# Side-chain chemistry at an antibody interface with an ArsR-family regulator

A protein surface that mixes hydrophobic side chains with charges and amides poses a double problem: a binder must cover the nonpolar parts without stranding the polar groups beside them. Here such a surface, formed by helices and a connecting loop, belongs to an ArsR-family DNA-binding transcriptional regulator from Pseudomonadota, or possibly one domain of it. The binder is an antibody Fv, numbered sequentially along each chain. All structures and outcomes described here are model predictions, and none comes from experiment.

Target sequence: MEKTRALDSLSALSHEVRLDVFRLLIQAGPDGMSAGQIADALNIRANTLSNNLGILAQTGLVRSVREGRSIRYFAGMEAMRSLLGFLMQDCCGGQAEICEPVLNQIACNC

Starting design: VH: QVQLQQSGDDLVKPGASVKLSCKASGYIISSHALDWIKQRPGQGLEWIGRIYPFLEKIYYNEIFKGKATLTVDISSSTAYIQLSSLSSEDSAVYFCARSERPLLPLIYWGQGTSVTVSS VL: DIQMTQSPASLSASVGETVTITCRTSGDVDKYLAWYQQKQGKSPQLLVYNANKLADGVPSRFSGSGSVTQYTLKISSLQPEDFGNYYCQHTNTLPPTFGGGTKVEIK

The two are predicted to dock like this:
């Protein structure tokens, strides 16, 4: 992942609604959620959600599939993997003990 | 082996408050939403609310706003429901329960805690 | 809020009979509907999710069906362990309300 794309991804997540949307879709996993289901779960208006889904989609942090007349949204795990790889790629300055607690936190909980 | 272990039954006086606990094991408590359900003796199930600890969001059934307060202590892996201004209508079994993912039904249930409000 | 009207409120049946419980919703729940069994003094246990999918370990004599606003739980060849209370619940929107329950008693 290039630095510019990493900055775009971090900027997209640096917003309360977009962070909530992304984390909710992580929990939904392979089931995904429709826009109406997301808006209801977060108690936000449809136009607010639509704008924020658009921003997340441009970074790849959200992806969608057409399901009949509606669209189903999913967390973009490829984009998230790439972002985490970019942030951690320098092996914590060659000090594995600095990174190991972070990696253990992620691996043990999923 | 996801398990939800609830606190012991309680006998309380009208007008008091009670705080019930639900200890989670087998998963990280902040990684899933947790629901609370009320069942009066011989009555049906009433959904009280849901807490999403890592979203820092709580959703109450309108009829329980002001009655119930949901919290989670992540460090102790324990969820709580506090019931205030107790009356005989609050005498019930209280369950904590969890789904596997959003929009899925409640698959993991605590054993329930019976609260009795004495007159 | 979506209102859940469950019928009948109670029924009596003999072992081996087939029974049907209906759950009507005041709005479309898009098959996000579950059925639970609760035996006296116990926690509810999931039987059916997404209207027609059996939870793991649930006997095939249980089946769910329906769409939009009308859903049905069918218990074929009723067994002694099937007597108890049954509840529907929708999970489409908040609040995810329960039906009023159906008590299934031995005749």
């Amino acid at each position: 992942m290039e630095k510019t794309r990493a900055l775009d991804s971090l900027s997209a997540l640096s917003h309360e609604v977009r962070l909530d949307v992304f984390r909710l879709l992580i929990q939904a996993g392979p089931d995904g959620m429709s826009a109406g289901q997301i808006a209801d779960a977060l108690n936000i208006r449809a136009n607010t959600l639509s704008n924020n889904l658009g921003i997340l989609a441009q970074t790849g942090l959200v992806r969608s599939v057409r399901e009949g007349r509606s669209i189903r949204y999913f967390a973009g795990m490829e984009a998230m993997r790439s972002l985490l790889g970019f942030l951690m790629q320098d092996c914590c300055g060659g000090q594995a003990e600095i990174c190991e607690p972070v990696l253990n936190q992620i691996a043990c909980n999923c | 082996q996801v398990q939800l272990q609830q606190s012991g039954d309680d006998l309380v006086k009208p007008g008091a408050s009670v705080k019930l606990s639900c200890k989670a094991s087998g998963y990280i408590i902040s990684s899933h939403a947790l629901d609370w359900i009320k069942q009066r003796p011989g009555q049906g199930l009433e959904w009280i609310g849901r807490i999403y600890p890592f979203l820092e969001k709580i959703y109450y059934n309108e009829i329980f706003k002001g009655k119930a307060t949901l919290t989670v202590d992540i460090s102790s892996s324990t969820a709580y429901i506090q019931l205030s201004s107790l009356s005989s209508e609050d005498s019930a079994v209280y369950f904590c329960a969890r789904s596997e993912r959003p929009l899925l039904p409640l698959i993991y249930w605590g054993q329930g805690t019976s609260v009795t409000v004495s007159s | 809020d979506i209102q859940m009207t469950q019928s009948p409120a109670s029924l009596s049946a003999s072992v081996g009979e087939t029974v049907t419980i209906t759950c009507r919703t005041s709005g479309d729940v898009d098959k996000y509907l579950a059925w639970y069994q609760q035996k006296q003094g116990k926690s509810p246990q999931l039987l059916v999710y997404n209207a027609n999918k059996l939870a793991d370990g649930v006997p095939s004599r249980f089946s769910g069906s329906g769409s939009v606003t009308q859903y049905t739980l069918k218990i074929s060849s009723l067994q002694p362990e099937d007597f108890g209370n049954y509840y529907c619940q929708h999970t489409n929107t908040l609040p995810p309300t329960f039906g009023g329950g159906t008590k299934v008693e031995i005749k």

Each variant is made from the working design, the best so far, and compared with it.

## CDR-H3 and the light-chain contact with Q37

The first replacement is heavy-chain P102V, in CDR-H3, where proline lies against target L24, Q27 and A28. It is predicted to improve binding and enters the working design. Valine touches the same residues, so the contacts do not explain the gain, though a freer backbone with an available NH may help.

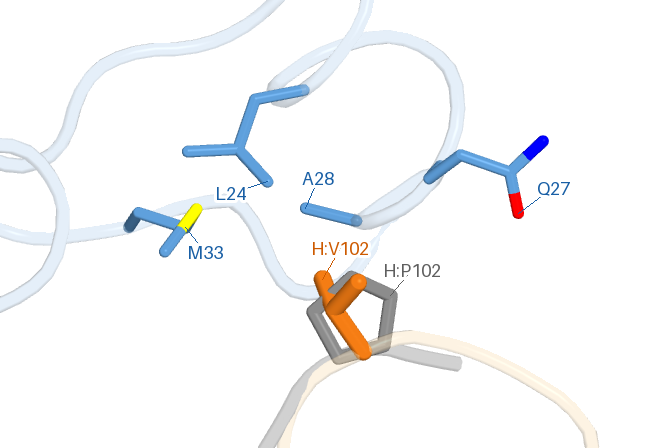
Heavy-chain P102V beside target L24, Q27, A28 and M33, with the old side chain gray, the new one orange and target residues blue. These views use one predicted model apiece and draw its polar contacts as dashes; the text goes by what most predictions agree on, which may be fewer bonds.

Light-chain N92D changes a CDR-L3 asparagine that hydrogen-bonds to target Q37. The variant is expected to be a much weaker binder and is dropped. Aspartate adds a charge and removes a side-chain donor, but with no reliable model of the complex, the cause remains uncertain.

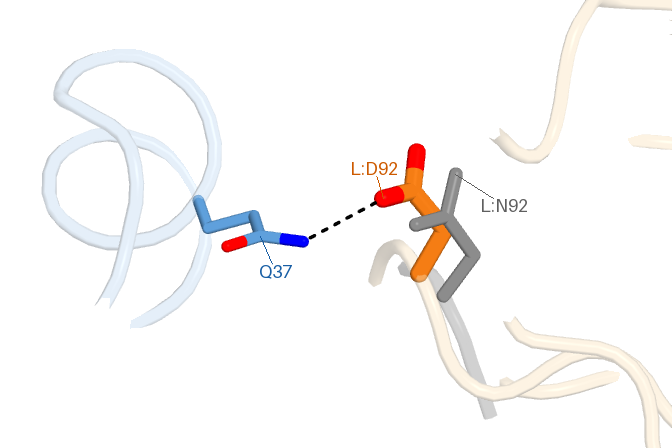
Light-chain N92D with target Q37.

## CDR-H2 along the R23 helix

Heavy-chain F54 rests on target R23 and Q27 and forms a backbone hydrogen bond with R23. F54T is predicted to weaken binding greatly, so phenylalanine stays. The variant cannot be placed confidently on the target; perhaps this particular design depends on the ring's broad contact.

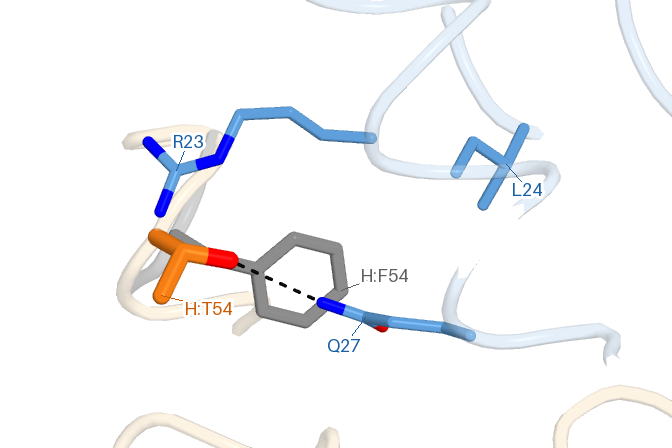
Heavy-chain F54T near target R23, L24 and Q27.

Heavy-chain L55Y puts an aromatic ring where leucine packs against target D20. It is far inferior by the score and is discarded. No dependable binding geometry emerges, and tyrosine may be too bulky or too polar here.

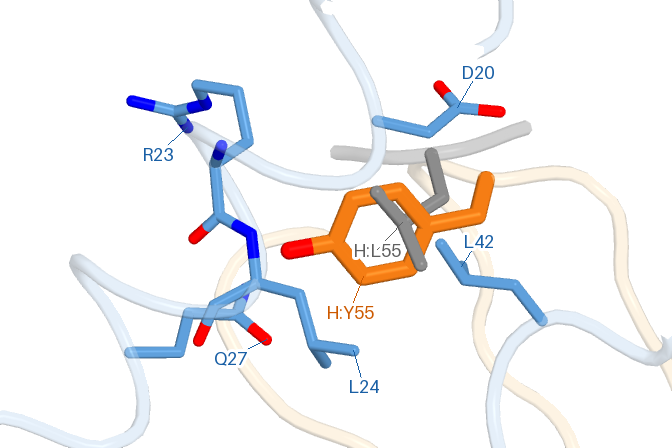
Heavy-chain L55Y among target D20, R23, L24, Q27 and L42.

Heavy-chain L55E exchanges the same leucine, with its D20 contact, for an acid. This is predicted to impair binding severely and is not kept. The complex is again unresolved, although a carboxylate beside target D20 would plausibly be repelled.

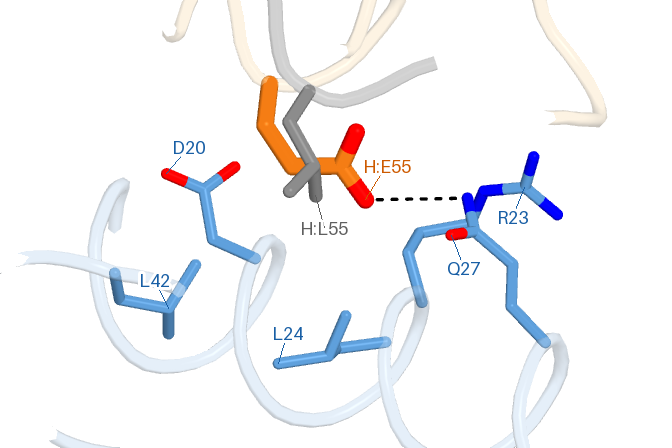
Heavy-chain L55E among target D20, R23, L24, Q27 and L42.

Heavy-chain L55N offers target D20 a neutral amide of roughly leucine's size. A much weaker binder is expected, and leucine remains. This variant also lacks a trustworthy placement. Since neither bulk nor charge accounts for all three results, the likelier common cause is loss of a wholly nonpolar side chain.

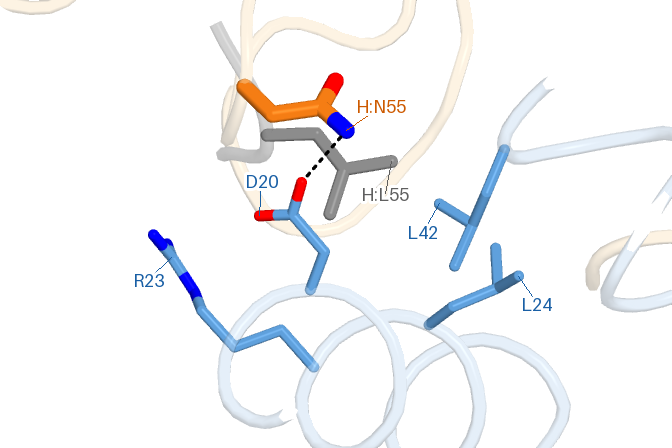
Heavy-chain L55N near target D20, R23, L24 and L42.

## CDR-H3 and the P30 loop

Heavy-chain R101W replaces an arginine that touches target P30 and forms a salt bridge with D31. The replacement is predicted to strengthen binding and is carried forward. Tryptophan spreads over target Q27, A28, G29 and P30, while heavy-chain V102 loses its contact with A28. This run of mostly small residues probably suits a flat ring well enough to outweigh the lost salt bridge.

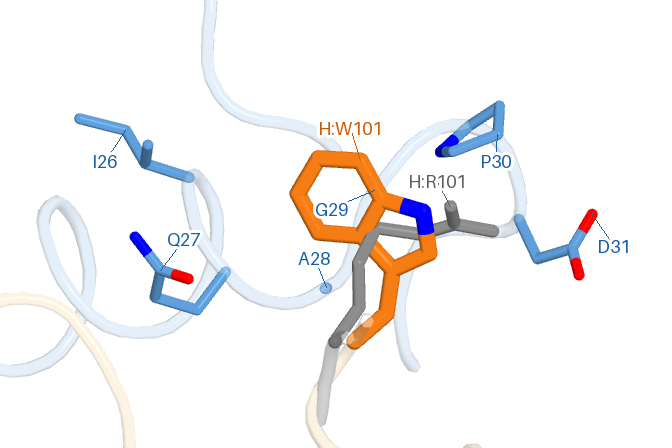
Heavy-chain R101W beside target I26, Q27, A28, G29, P30 and D31.

Heavy-chain L104R alters a leucine with no persistent target contact. The variant is superior by the score and becomes the working design. Arginine packs against target D31 and forms a salt bridge with it, while heavy-chain V102 gains contacts with A28 and M33. The benefit likely comes from giving D31 a positive partner again while keeping the tryptophan.

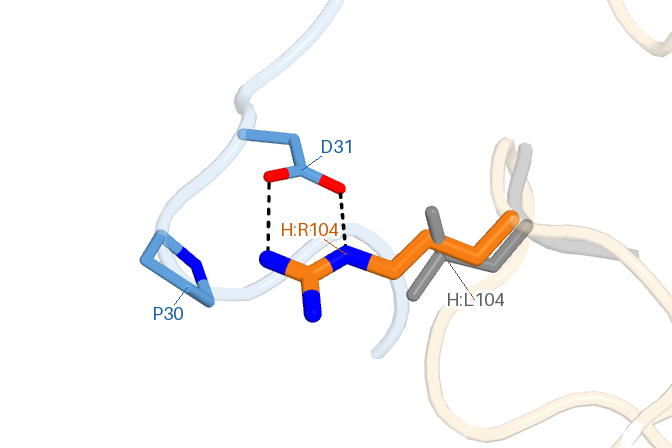
Heavy-chain L104R with target P30 and D31.

## CDR-H2 and CDR-L3 around L24 and A41

Heavy-chain Y52F removes the hydroxyl from a CDR-H2 ring that only grazes target L24 and A41. Predicted binding is essentially unchanged, and the replacement is not adopted. Phenylalanine still just brushes L24, suggesting that the hydroxyl contributes little.

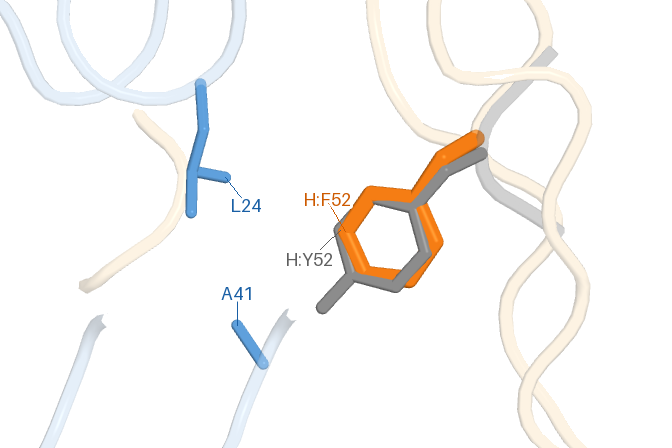
Heavy-chain Y52F near target L24 and A41.

Heavy-chain Y59 hydrogen-bonds to the backbone of target A41 and touches N43. Y59F is predicted to be harmless but brings no gain, so tyrosine stays. Phenylalanine keeps no lasting target contact, and heavy-chain V102 loses M33. The hydrogen bond seems dispensable here, perhaps because water can take its place.

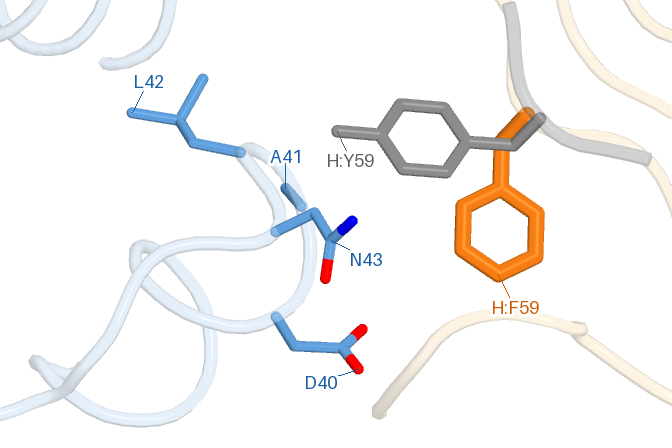
Heavy-chain Y59F beside target D40, A41, L42 and N43.

The next variant is heavy-chain Y52F/light-chain P95R, changing the tyrosine that skims target L24 and A41 together with a CDR-L3 proline that has no stable target contact. It is expected to be a stronger binder, and both replacements join the working design.

Heavy-chain F52 now packs on target L24 and Q27, heavy-chain L55 gains R23 and L24, and light-chain N92 adds a backbone hydrogen bond to Q37. Meanwhile, heavy-chain V102 loses L24, and both it and heavy-chain L103 lose M33. Light-chain R95 itself makes no sustained target contact. Because Y52F alone is neutral, P95R may act indirectly by resettling the loops, but it is never tested alone and the credit belongs to the pair.

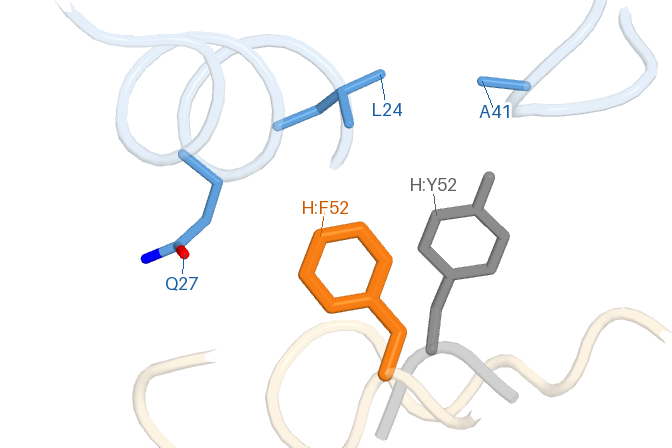
Heavy-chain Y52F with target L24, Q27 and A41.

Heavy-chain L103Y/light-chain L94F enlarges two leucines, the first in slight contact with target G32, M33, Q37 and R72, the second packed against A41. The combination is predicted to be very harmful and is set aside. The tyrosine packs on target M33 and Q37 and the phenylalanine on L24 and A41, but heavy-chain L55 loses R23 and L24, and heavy-chain Y59 loses its packing on A41. The added bulk may push CDR-H2 away, though neither ring can be singled out.

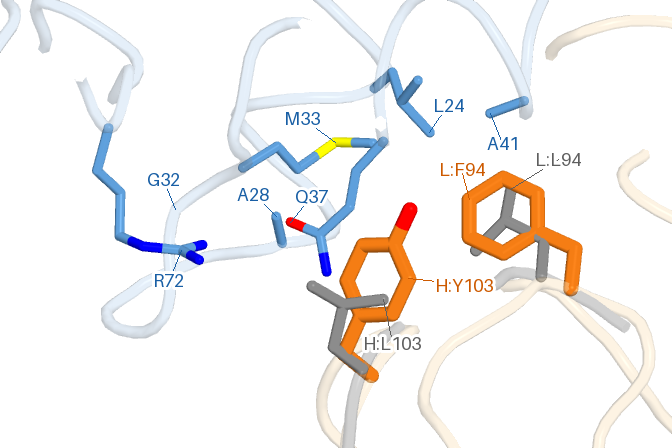
Heavy-chain L103Y and light-chain L94F among target L24, A28, G32, M33, Q37, A41 and R72.

Heavy-chain L55R/Y59F replaces the leucine covering target D20, R23 and L24 and the tyrosine that packs on and hydrogen-bonds to A41. It is predicted to impair binding, leaving the working design unchanged. Arginine touches only R23, and phenylalanine scarcely reaches A41. Heavy-chain S31 also loses its backbone hydrogen bond to target Q27, and heavy-chain K57 its contact with L42. The earlier tolerance of Y59F casts suspicion on L55R, which again removes a nonpolar side chain, but this variant does not separate the two.

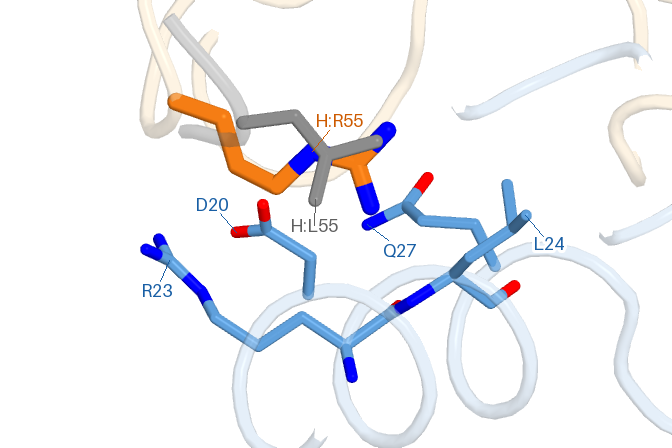
Heavy-chain L55R near target D20, R23, L24 and Q27.

## CDR-H1 and the partners of Q27 and Q37

Heavy-chain S30T adds a methyl group to a CDR-H1 serine that does not regularly touch the target. The variant is about level by the score and is not retained. Threonine is equally uninvolved, which probably explains the indifference.

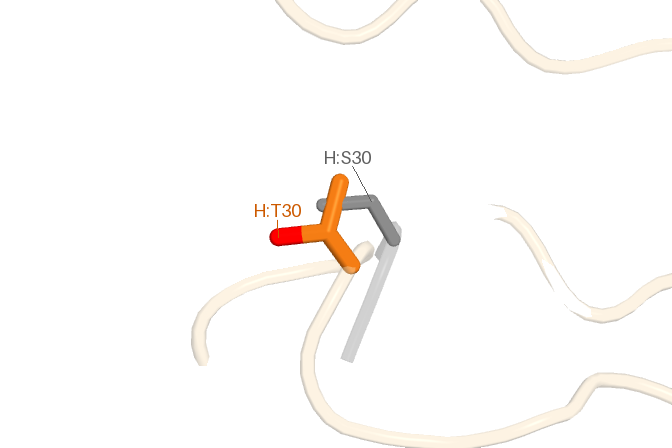
Heavy-chain S30T, with no target residue close enough to be drawn.

Light-chain N92D is now applied where asparagine holds target Q37 through a backbone hydrogen bond as well as a second one. This time it is predicted to be harmless, though without benefit, and asparagine stays. Aspartate preserves both bonds, as is reasonable for an acceptor facing a glutamine amide. Its earlier penalty therefore seems to depend on the surrounding design.

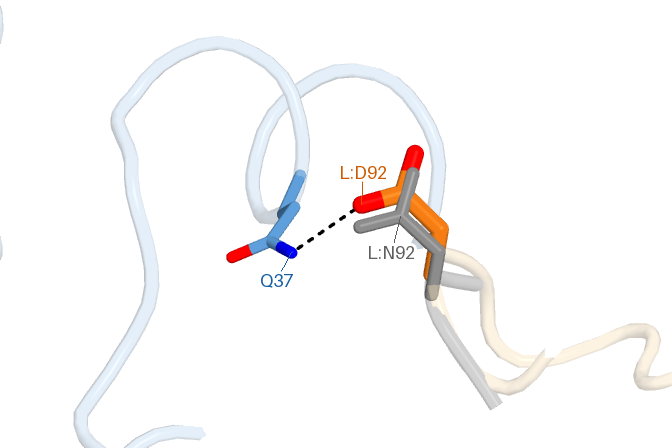
Light-chain N92D beside target Q37.

Heavy-chain F54T is also applied to this working design, where phenylalanine still lies on target R23 and Q27 with a backbone hydrogen bond to R23. Binding is predicted to stay about the same, and phenylalanine is kept. Threonine preserves the R23 bond and hydrogen-bonds to Q27, while heavy-chain S31 loses its own bond to Q27. Contacts gained elsewhere since the earlier test may have made the ring dispensable.

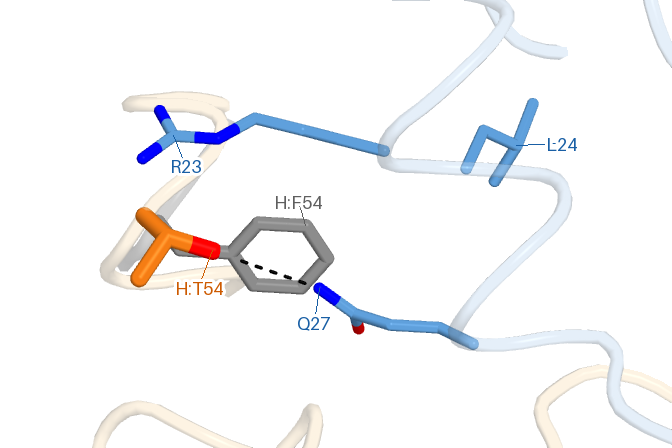
Heavy-chain F54T with target R23, L24 and Q27.

## The interface as a whole

The best design overall carries heavy-chain Y52F/R101W/P102V/L104R and light-chain P95R. Its interface is modelled with confidence, and it is expected to be a far stronger binder than the starting design.

Final design: VH: QVQLQQSGDDLVKPGASVKLSCKASGYIISSHALDWIKQRPGQGLEWIGRIFPFLEKIYYNEIFKGKATLTVDISSSTAYIQLSSLSSEDSAVYFCARSEWVLRPLIYWGQGTSVTVSS VL: DIQMTQSPASLSASVGETVTITCRTSGDVDKYLAWYQQKQGKSPQLLVYNANKLADGVPSRFSGSGSVTQYTLKISSLQPEDFGNYYCQHTNTLRPTFGGGTKVEIK

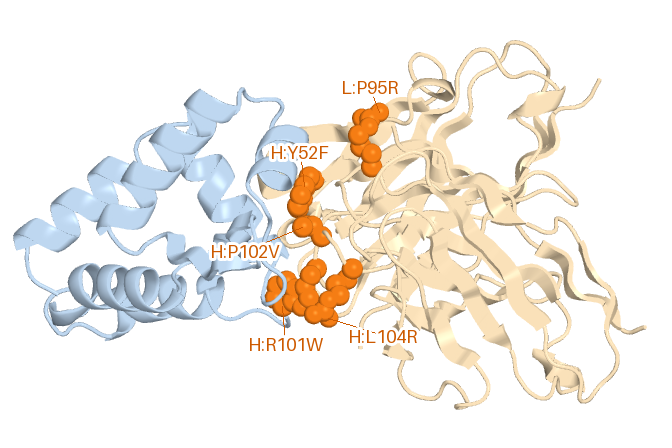
The final complex, with the target pale blue, the binder pale orange and side chains that differ from the start as orange spheres.

The predictions favor nonpolar cover over the target surface from R23 to P30, with polar partners around it. In CDR-H3, this means a broad ring at heavy-chain 101 across Q27 to P30, a compact valine at 102 against Q27 and A28, and a positive side chain at 104 for D31. In CDR-H2, they favor leucine at heavy-chain 55 and phenylalanine at 52, the latter together with light-chain R95. Light-chain Y32 and N92 supply hydrogen bonds to target R72 and Q37.

The predictions argue against polar, charged or bulky replacements at heavy-chain 55, and against aromatic rings at heavy-chain 103 and light-chain 94 together. Heavy-chain 30 and 59 tolerate conservative changes. Threonine at heavy-chain 54 and aspartate at light-chain 92 are tolerated only in the more developed interface, so a replacement is best judged within the design that will carry it.